Engineer: The target is an antitoxin SocA-like Panacea domain-containing protein from Bacillales, and the site spans several of its helices and loops.

Target sequence: MTMQNLANHIMAVANENGRSVTNLQLQKVMFFTLGLHIRNNGLDELAHEIYDVPFEKWKYGPVVESIYFNYNRFGSEPIKNANAEQIENYEVLNDYILNLLNVDVFKLVNISHQFDSWADYENEILNMEYVPPYEIEEIYEDFENDDE

Starting minibinder, 92 residues: FMKELFKRLAKADSDEERTEIAKEFLKAFAEGPDEILKELKEVLLKSGVSEEESSRIVRQVDFHSAAAIANPENGPDDAKQMLLAILKKIQQ

In silico complex, binder last:
Amino acid sequence: MTMQNLANHIMAVANENGRSVTNLQLQKVMFFTLGLHIRNNGLDELAHEIYDVPFEKWKYGPVVESIYFNYNRFGSEPIKNANAEQIENYEVLNDYILNLLNVDVFKLVNISHQFDSWADYENEILNMEYVPPYEIEEIYEDFENDDE
Amino acid sequence: FMKELFKRLAKADSDEERTEIAKEFLKAFAEGPDEILKELKEVLLKSGVSEEESSRIVRQVDFHSAAAIANPENGPDDAKQMLLAILKKIQQ
Repeated sequence: MTMQNLANHIMAVANENGRSVTNLQLQKVMFFTLGLHIRNNGLDELAHEIYDVPFEKWKYGPVVESIYFNYNRFGSEPIKNANAEQIENYEVLNDYILNLLNVDVFKLVNISHQFDSWADYENEILNMEYVPPYEIEEIYEDFENDDE
Repeated sequence: FMKELFKRLAKADSDEERTEIAKEFLKAFAEGPDEILKELKEVLLKSGVSEEESSRIVRQVDFHSAAAIANPENGPDDAKQMLLAILKKIQQ
């Protein structure tokens, strides 16, 4: 699962720069890293390779469910993953990742709520009803109209 | 615990009381998340919510509660809104 490769890369970048990452923060950094890459490069080969499992639309923004549940044992505390290693092909993403790790995670949540892809489903999301997951084209449109 | 929590939430007369119930939920979740989630699923199933929907709600409650604990300024209000949304499903 290549989305797990992105998660591992983000954690490795954080470890190597003396930063901790919570599960919520991991989910947001994954989404915004991919979105910023797509904005600057379009729907290229790397974007399609990474996006093999879609983000779902939850109250706290975009979530890859399987990746969240890999680390839910940490609750709200930093993830302990000393074995994470950077992935050479993903090193072009490192500047996005490092910048995003400096942003308050709840600000990232609030930004995700402003995109039409999430906002159009707000009522359903808040009532924990089924909502179709993000299409990669929705992510492209979200970041193409980038006000932040 | 969860059955009684929802009974109290349904009878609450003020927003302040609902917020206190949400804080109690977050404290209990932090101490034993697996047991709380198990009880929540049992309440949902007994109320007639399908297995599929009950599982979806429980998974989201796991995530939302962890996030609410990490956000002390807004977490109790977020938890309150989540619990009220679930109460509505229990009562339908």

Analyst: Every structure and binding outcome here comes from prediction, not measurement. The target's site includes aromatic Trp58, Tyr60, Tyr68 and Phe106, nonpolar Leu24 and Met128, and charged Lys59 and Glu65. The binder meets it mainly through helices 4 and 5. Each variant is compared with its parent, the best design so far.

Engineer: Is the binder's Ala66 to Asp variant worth pursuing?

Analyst: Not for binding, which is predicted to be unchanged. On helix 4, Asp keeps alanine's contact with target Gly75 and adds a hydrogen bond to target Tyr68. The cost of stripping water from the carboxylate may cancel that gain.

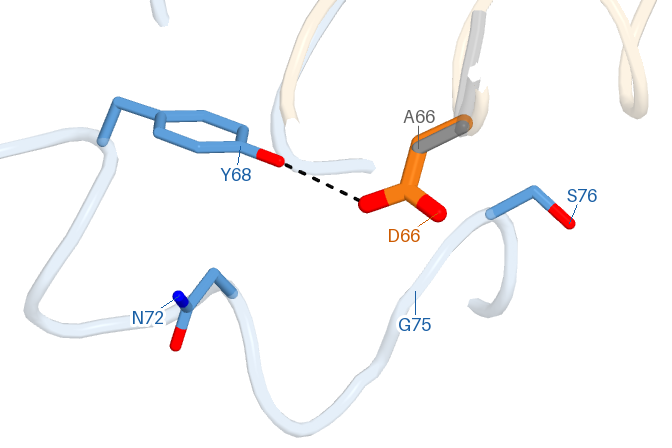
Ala66 to Asp near target Tyr68 and Gly75, with the old side chain gray, the new one orange and target residues blue. Dashes in these pictures mark polar contacts in a single prediction; the text goes by what most predictions agree on, which may be fewer bonds.

Engineer: Rank Phe63 to Ile plus Ala67 to Tyr against the parent: which binds more strongly?

Analyst: Neither; they are modelled as equivalent. On helix 4, Ile63 gives up target Leu24 and Tyr60. Tyr67 touches both, reaches target Phe106 and hydrogen bonds to the Leu24 backbone, so one substitution may offset the other.

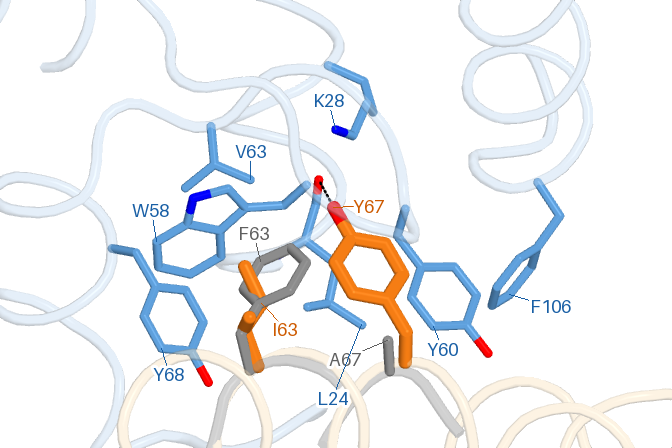
Phe63 to Ile and Ala67 to Tyr, with target Leu24, Trp58, Tyr60 and Phe106.

Engineer: I'm worried Arg59 to His with Asp78 to Glu might wreck binding. Should I be?

Analyst: No, predicted binding holds. His59 on helix 4 replaces the salt bridge to target Glu65 with a hydrogen bond. Glu78 on helix 5 keeps the negative charge and the hydrogen bond to target Tyr60, and also contacts target Lys59.

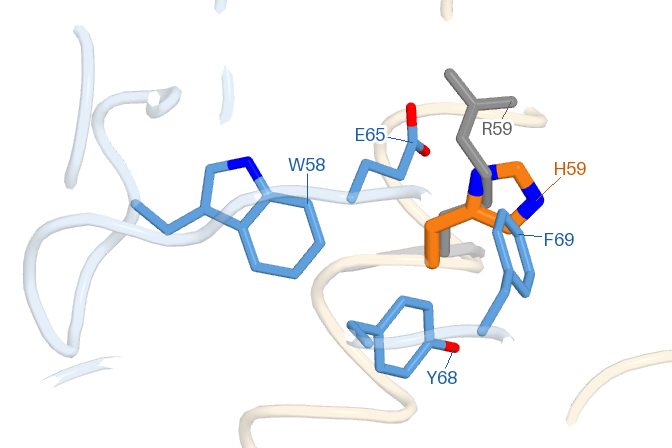
Arg59 to His, with target Glu65 and Phe69.

Engineer: With Ala85 to Ser and Lys89 to Asn, would the binder hold on more firmly?

Analyst: No, less firmly, by prediction. On helix 5, Ser85 gains a hydrogen bond to the backbone of target Leu126, but the shorter Asn89 loses lysine's bond to the backbone of target Asn127. Lost reach may be responsible, though neither substitution is isolated.

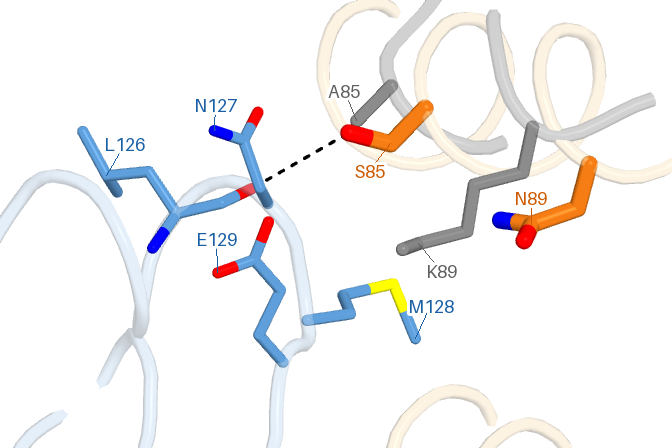
Ala85 to Ser and Lys89 to Asn, with target Leu126 and Asn127.

Engineer: Would it bind better or worse after Ala67 to Leu?

Analyst: Worse, as modelled. Leucine adds target Leu24 to alanine's contact with target Tyr60, and binder Gln81 gains a hydrogen bond to target Lys59. However, binder Asp78 stops resting against Tyr60, so leucine may disturb the neighbouring fit.

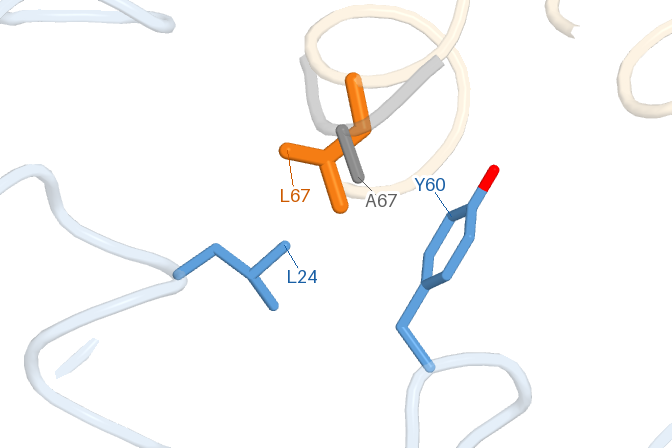
Ala67 to Leu, with target Leu24 and Tyr60.

Engineer: After Gln60 to Ala, does it bind more or less avidly?

Analyst: Less avidly, the prediction says. This helix 4 glutamine lies against target Trp58 and Met128, which alanine hardly reaches. Binder His64 also loses target Tyr60, and new contacts around the target's Met128 loop apparently don't compensate.

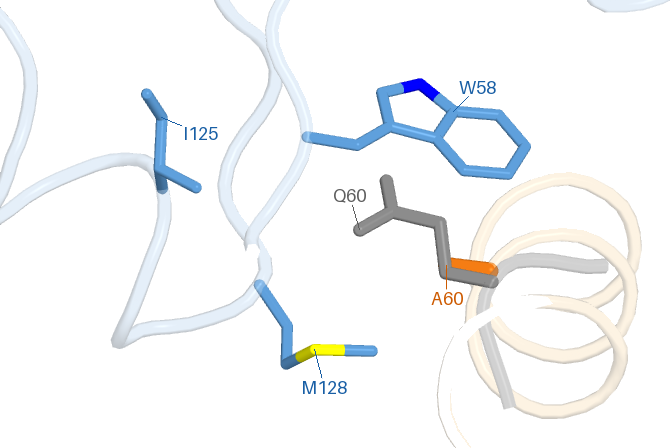
Gln60 to Ala, with target Trp58 and Met128.

Engineer: Is Phe63 to Ala worth pursuing?

Analyst: Not for affinity, which is expected to stay similar. Alanine retains target Trp58 and Tyr68 but loses Leu24, Tyr60 and Val63, and binder Asp62 loses its hydrogen bond to Tyr68. The contacts don't explain this tolerance.

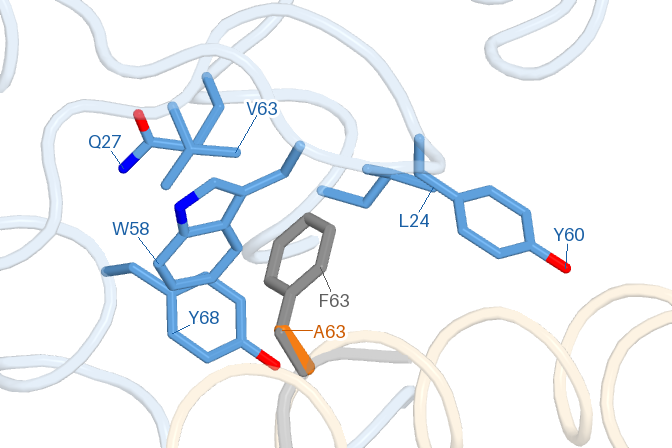
Phe63 to Ala, with target Leu24, Trp58, Val63 and Tyr68.

Engineer: Which binds more strongly, Asp78 to Arg or the parent?

Analyst: The parent, by a large predicted margin. Aspartate hydrogen bonds to target Tyr60, whereas the arginine variant cannot be placed reliably on the target. A long, positive side chain near target Lys59 may be repelled, but that is inference.

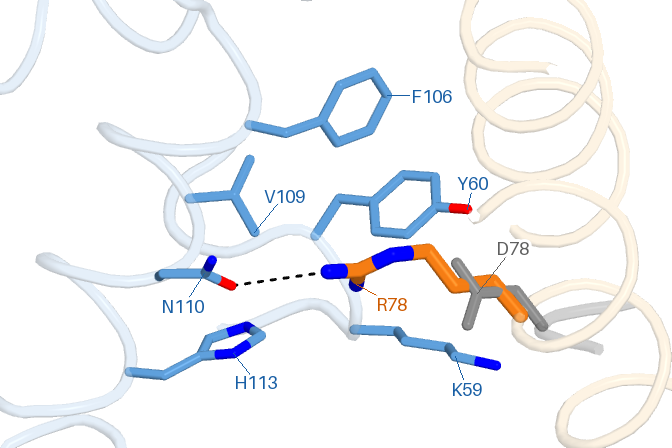
Asp78 to Arg, with target Lys59, Tyr60 and Phe106.

Engineer: Should I worry about Gln60 to Lys?

Analyst: Yes, binding is predicted to worsen. Lysine keeps target Trp58 but loses Met128, and binder Arg56 loses target Tyr130. Together with the alanine result, this suggests that glutamine's value lies in spanning Trp58 and Met128.

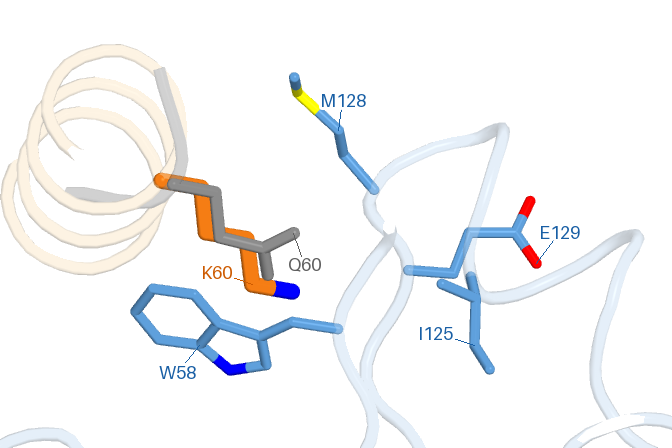
Gln60 to Lys, with target Trp58 and Met128.

Engineer: Would Phe63 to Asp with Asn71 to Val give a firmer hold?

Analyst: No, the computed hold is about the same. Asp63 keeps target Trp58 and Tyr68 while shedding the ring's other contacts. In a binder loop, Val71 touches target Phe106 as asparagine does. Elsewhere, contacts with target Met128 are both lost and gained.

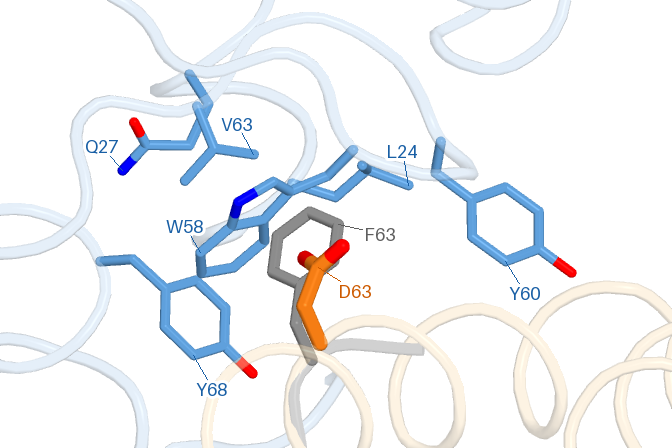
Phe63 to Asp, with target Trp58 and Tyr68.

Engineer: Is binding better or worse after Asp34 to Glu and His64 to Asn?

Analyst: Far better in the prediction, and this variant becomes the parent. Position 34, on helix 3, has no lasting target contact before or after. On helix 4, Asn64 stays against target Lys59 and Tyr60 but loses histidine's hydrogen bond to the Lys59 backbone, while binder Arg56 gains target Glu129. The smaller amide may fit better, but the contacts don't explain so large a gain, and neither substitution can take sole credit.

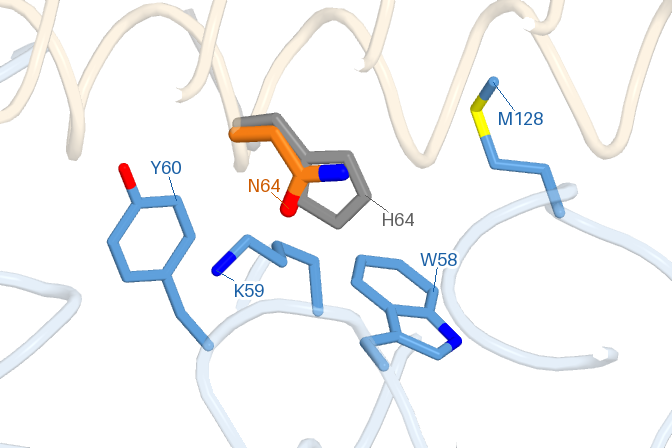
His64 to Asn, with target Lys59 and Tyr60.

Engineer: After Arg56 to Leu, is binding more or less avid?

Analyst: Neither, as modelled. On helix 4, leucine keeps target Tyr130 but loses Glu129 and the hydrogen bond to the Met128 backbone. Binder Gln60 now bonds to that backbone, perhaps compensating.

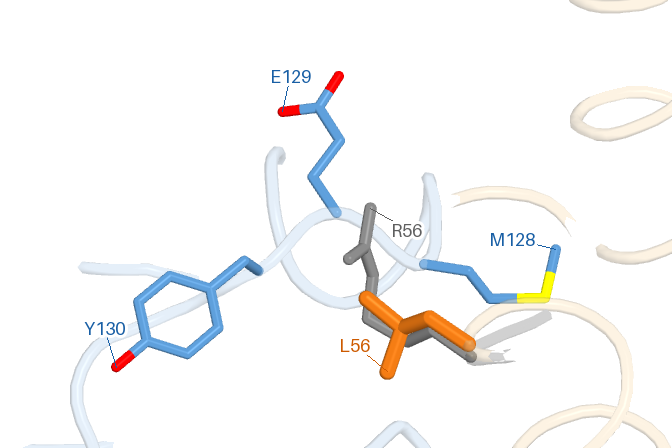
Arg56 to Leu, with target Met128, Glu129 and Tyr130.

Engineer: Is Ala66 to Glu with Ala68 to Leu worth pursuing?

Analyst: No, it is predicted to bind far worse. Glu66 adds a hydrogen bond to the backbone of target Ser76, and Leu68 presses against target Tyr60, which alanine only grazes. Meanwhile binder Phe63 loses target Gln27, and binder Asp78 no longer lies against Tyr60. The added bulk may unseat helix 4.

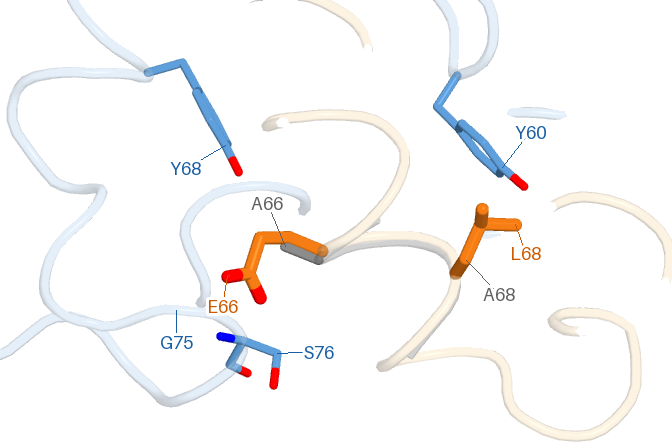
Ala66 to Glu and Ala68 to Leu, with target Tyr60, Gly75 and Ser76.

Engineer: How does Ala67 to Leu plus Ala70 to Glu rank against the parent?

Analyst: The parent is expected to bind far more strongly. Leu67 touches target Leu24 and Tyr60, as alanine already does in this parent. Glu70 settles against target Ser76, which alanine only brushes, but binder Phe63 loses target Gln27 and binder Ala66 loses target Gly75. Crowding along helix 4 is again plausible.

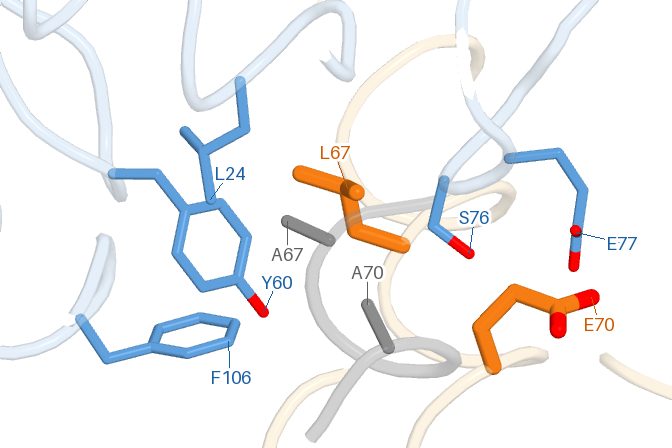
Ala67 to Leu and Ala70 to Glu, with target Leu24, Tyr60 and Ser76.

Engineer: Should I be concerned about Arg59 to Glu with Ala67 to Trp?

Analyst: Yes, predicted binding weakens. Trp67 adds contact with target Phe106, while Glu59 turns the salt bridge with target Glu65 into a meeting of negative charges. Repulsion is a likely contributor, though tryptophan's effect can't be separated.

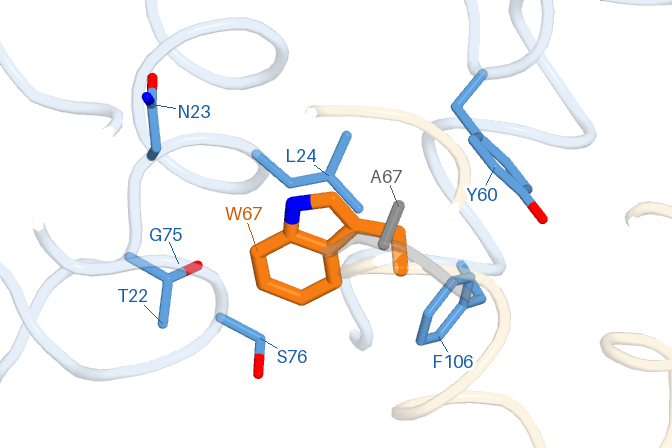
Ala67 to Trp, with target Leu24, Tyr60 and Phe106.

Engineer: Would Pro33 to Lys make the binder hold on more firmly?

Analyst: Yes, more firmly by prediction, so it is carried forward. Proline on helix 3 makes no stable target contact, whereas the long lysine donates a hydrogen bond to the backbone of target Asn72. That extension of the interface may explain the gain.

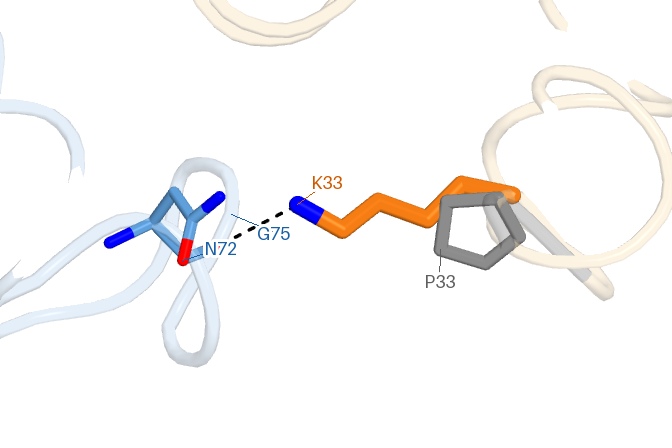
Pro33 to Lys, with target Asn72 and Gly75.

Engineer: Would it bind better or worse after Arg59 to Gln?

Analyst: Far worse, as computed. Gln59 touches target Phe69 and makes a backbone hydrogen bond with target Tyr68, but the Glu65 salt bridge disappears. Binder Phe63 and Ala66 also lose target Asn23 and Ser76, respectively. The tolerated histidine variant keeps a bond to Glu65, suggesting that link matters, though it doesn't explain why the glutamate variant suffers less.

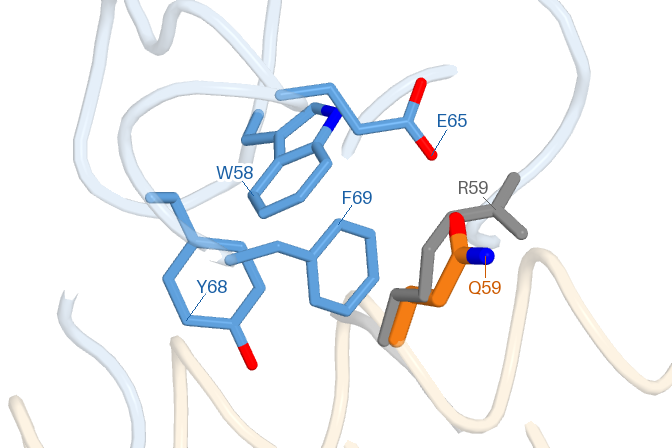
Arg59 to Gln, with target Glu65, Tyr68 and Phe69.

Engineer: Which design is best overall?

Analyst: The one carrying Pro33 to Lys, Asp34 to Glu and His64 to Asn. It is predicted to bind far better than the start, with a confidently modelled interface.

Final sequence: FMKELFKRLAKADSDEERTEIAKEFLKAFAEGKEEILKELKEVLLKSGVSEEESSRIVRQVDFNSAAAIANPENGPDDAKQMLLAILKKIQQ

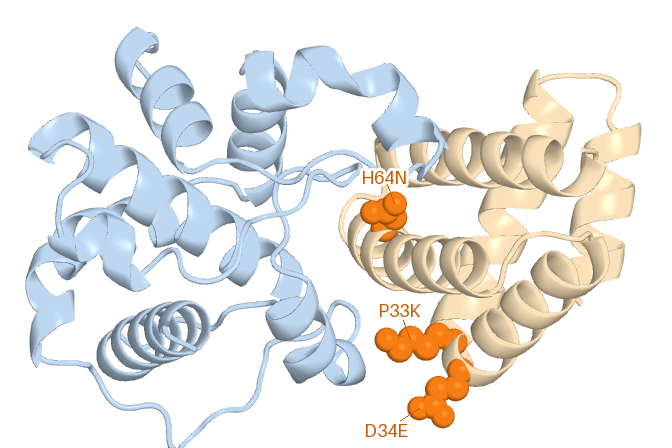
The final complex, with the target pale blue, the binder pale orange, and the substituted Lys33, Glu34 and Asn64 as orange spheres.

Engineer: So what does this target want from a binder?

Analyst: On helix 4, the predictions favor Arg59 pairing with target Glu65, Gln60 spanning target Trp58 and Met128, and Asn64 beside target Lys59 and Tyr60, though Asn64 is only seen together with Glu34. On helix 5, they favor an acid at 78 facing that same Lys59 and Tyr60. Lysines that reach the target backbone suit position 33 and probably 89.

Binder positions 56 and 63 tolerate change despite their contacts. Alanine is the safest choice at 66, 67, 68 and 70: variants with Asp66 or Tyr67 break even, but the other enlargements there belong to variants with weaker predicted binding. The predictions also argue against arginine at 78, alanine or lysine at 60, and a residue at 59 that gives up its bond to target Glu65.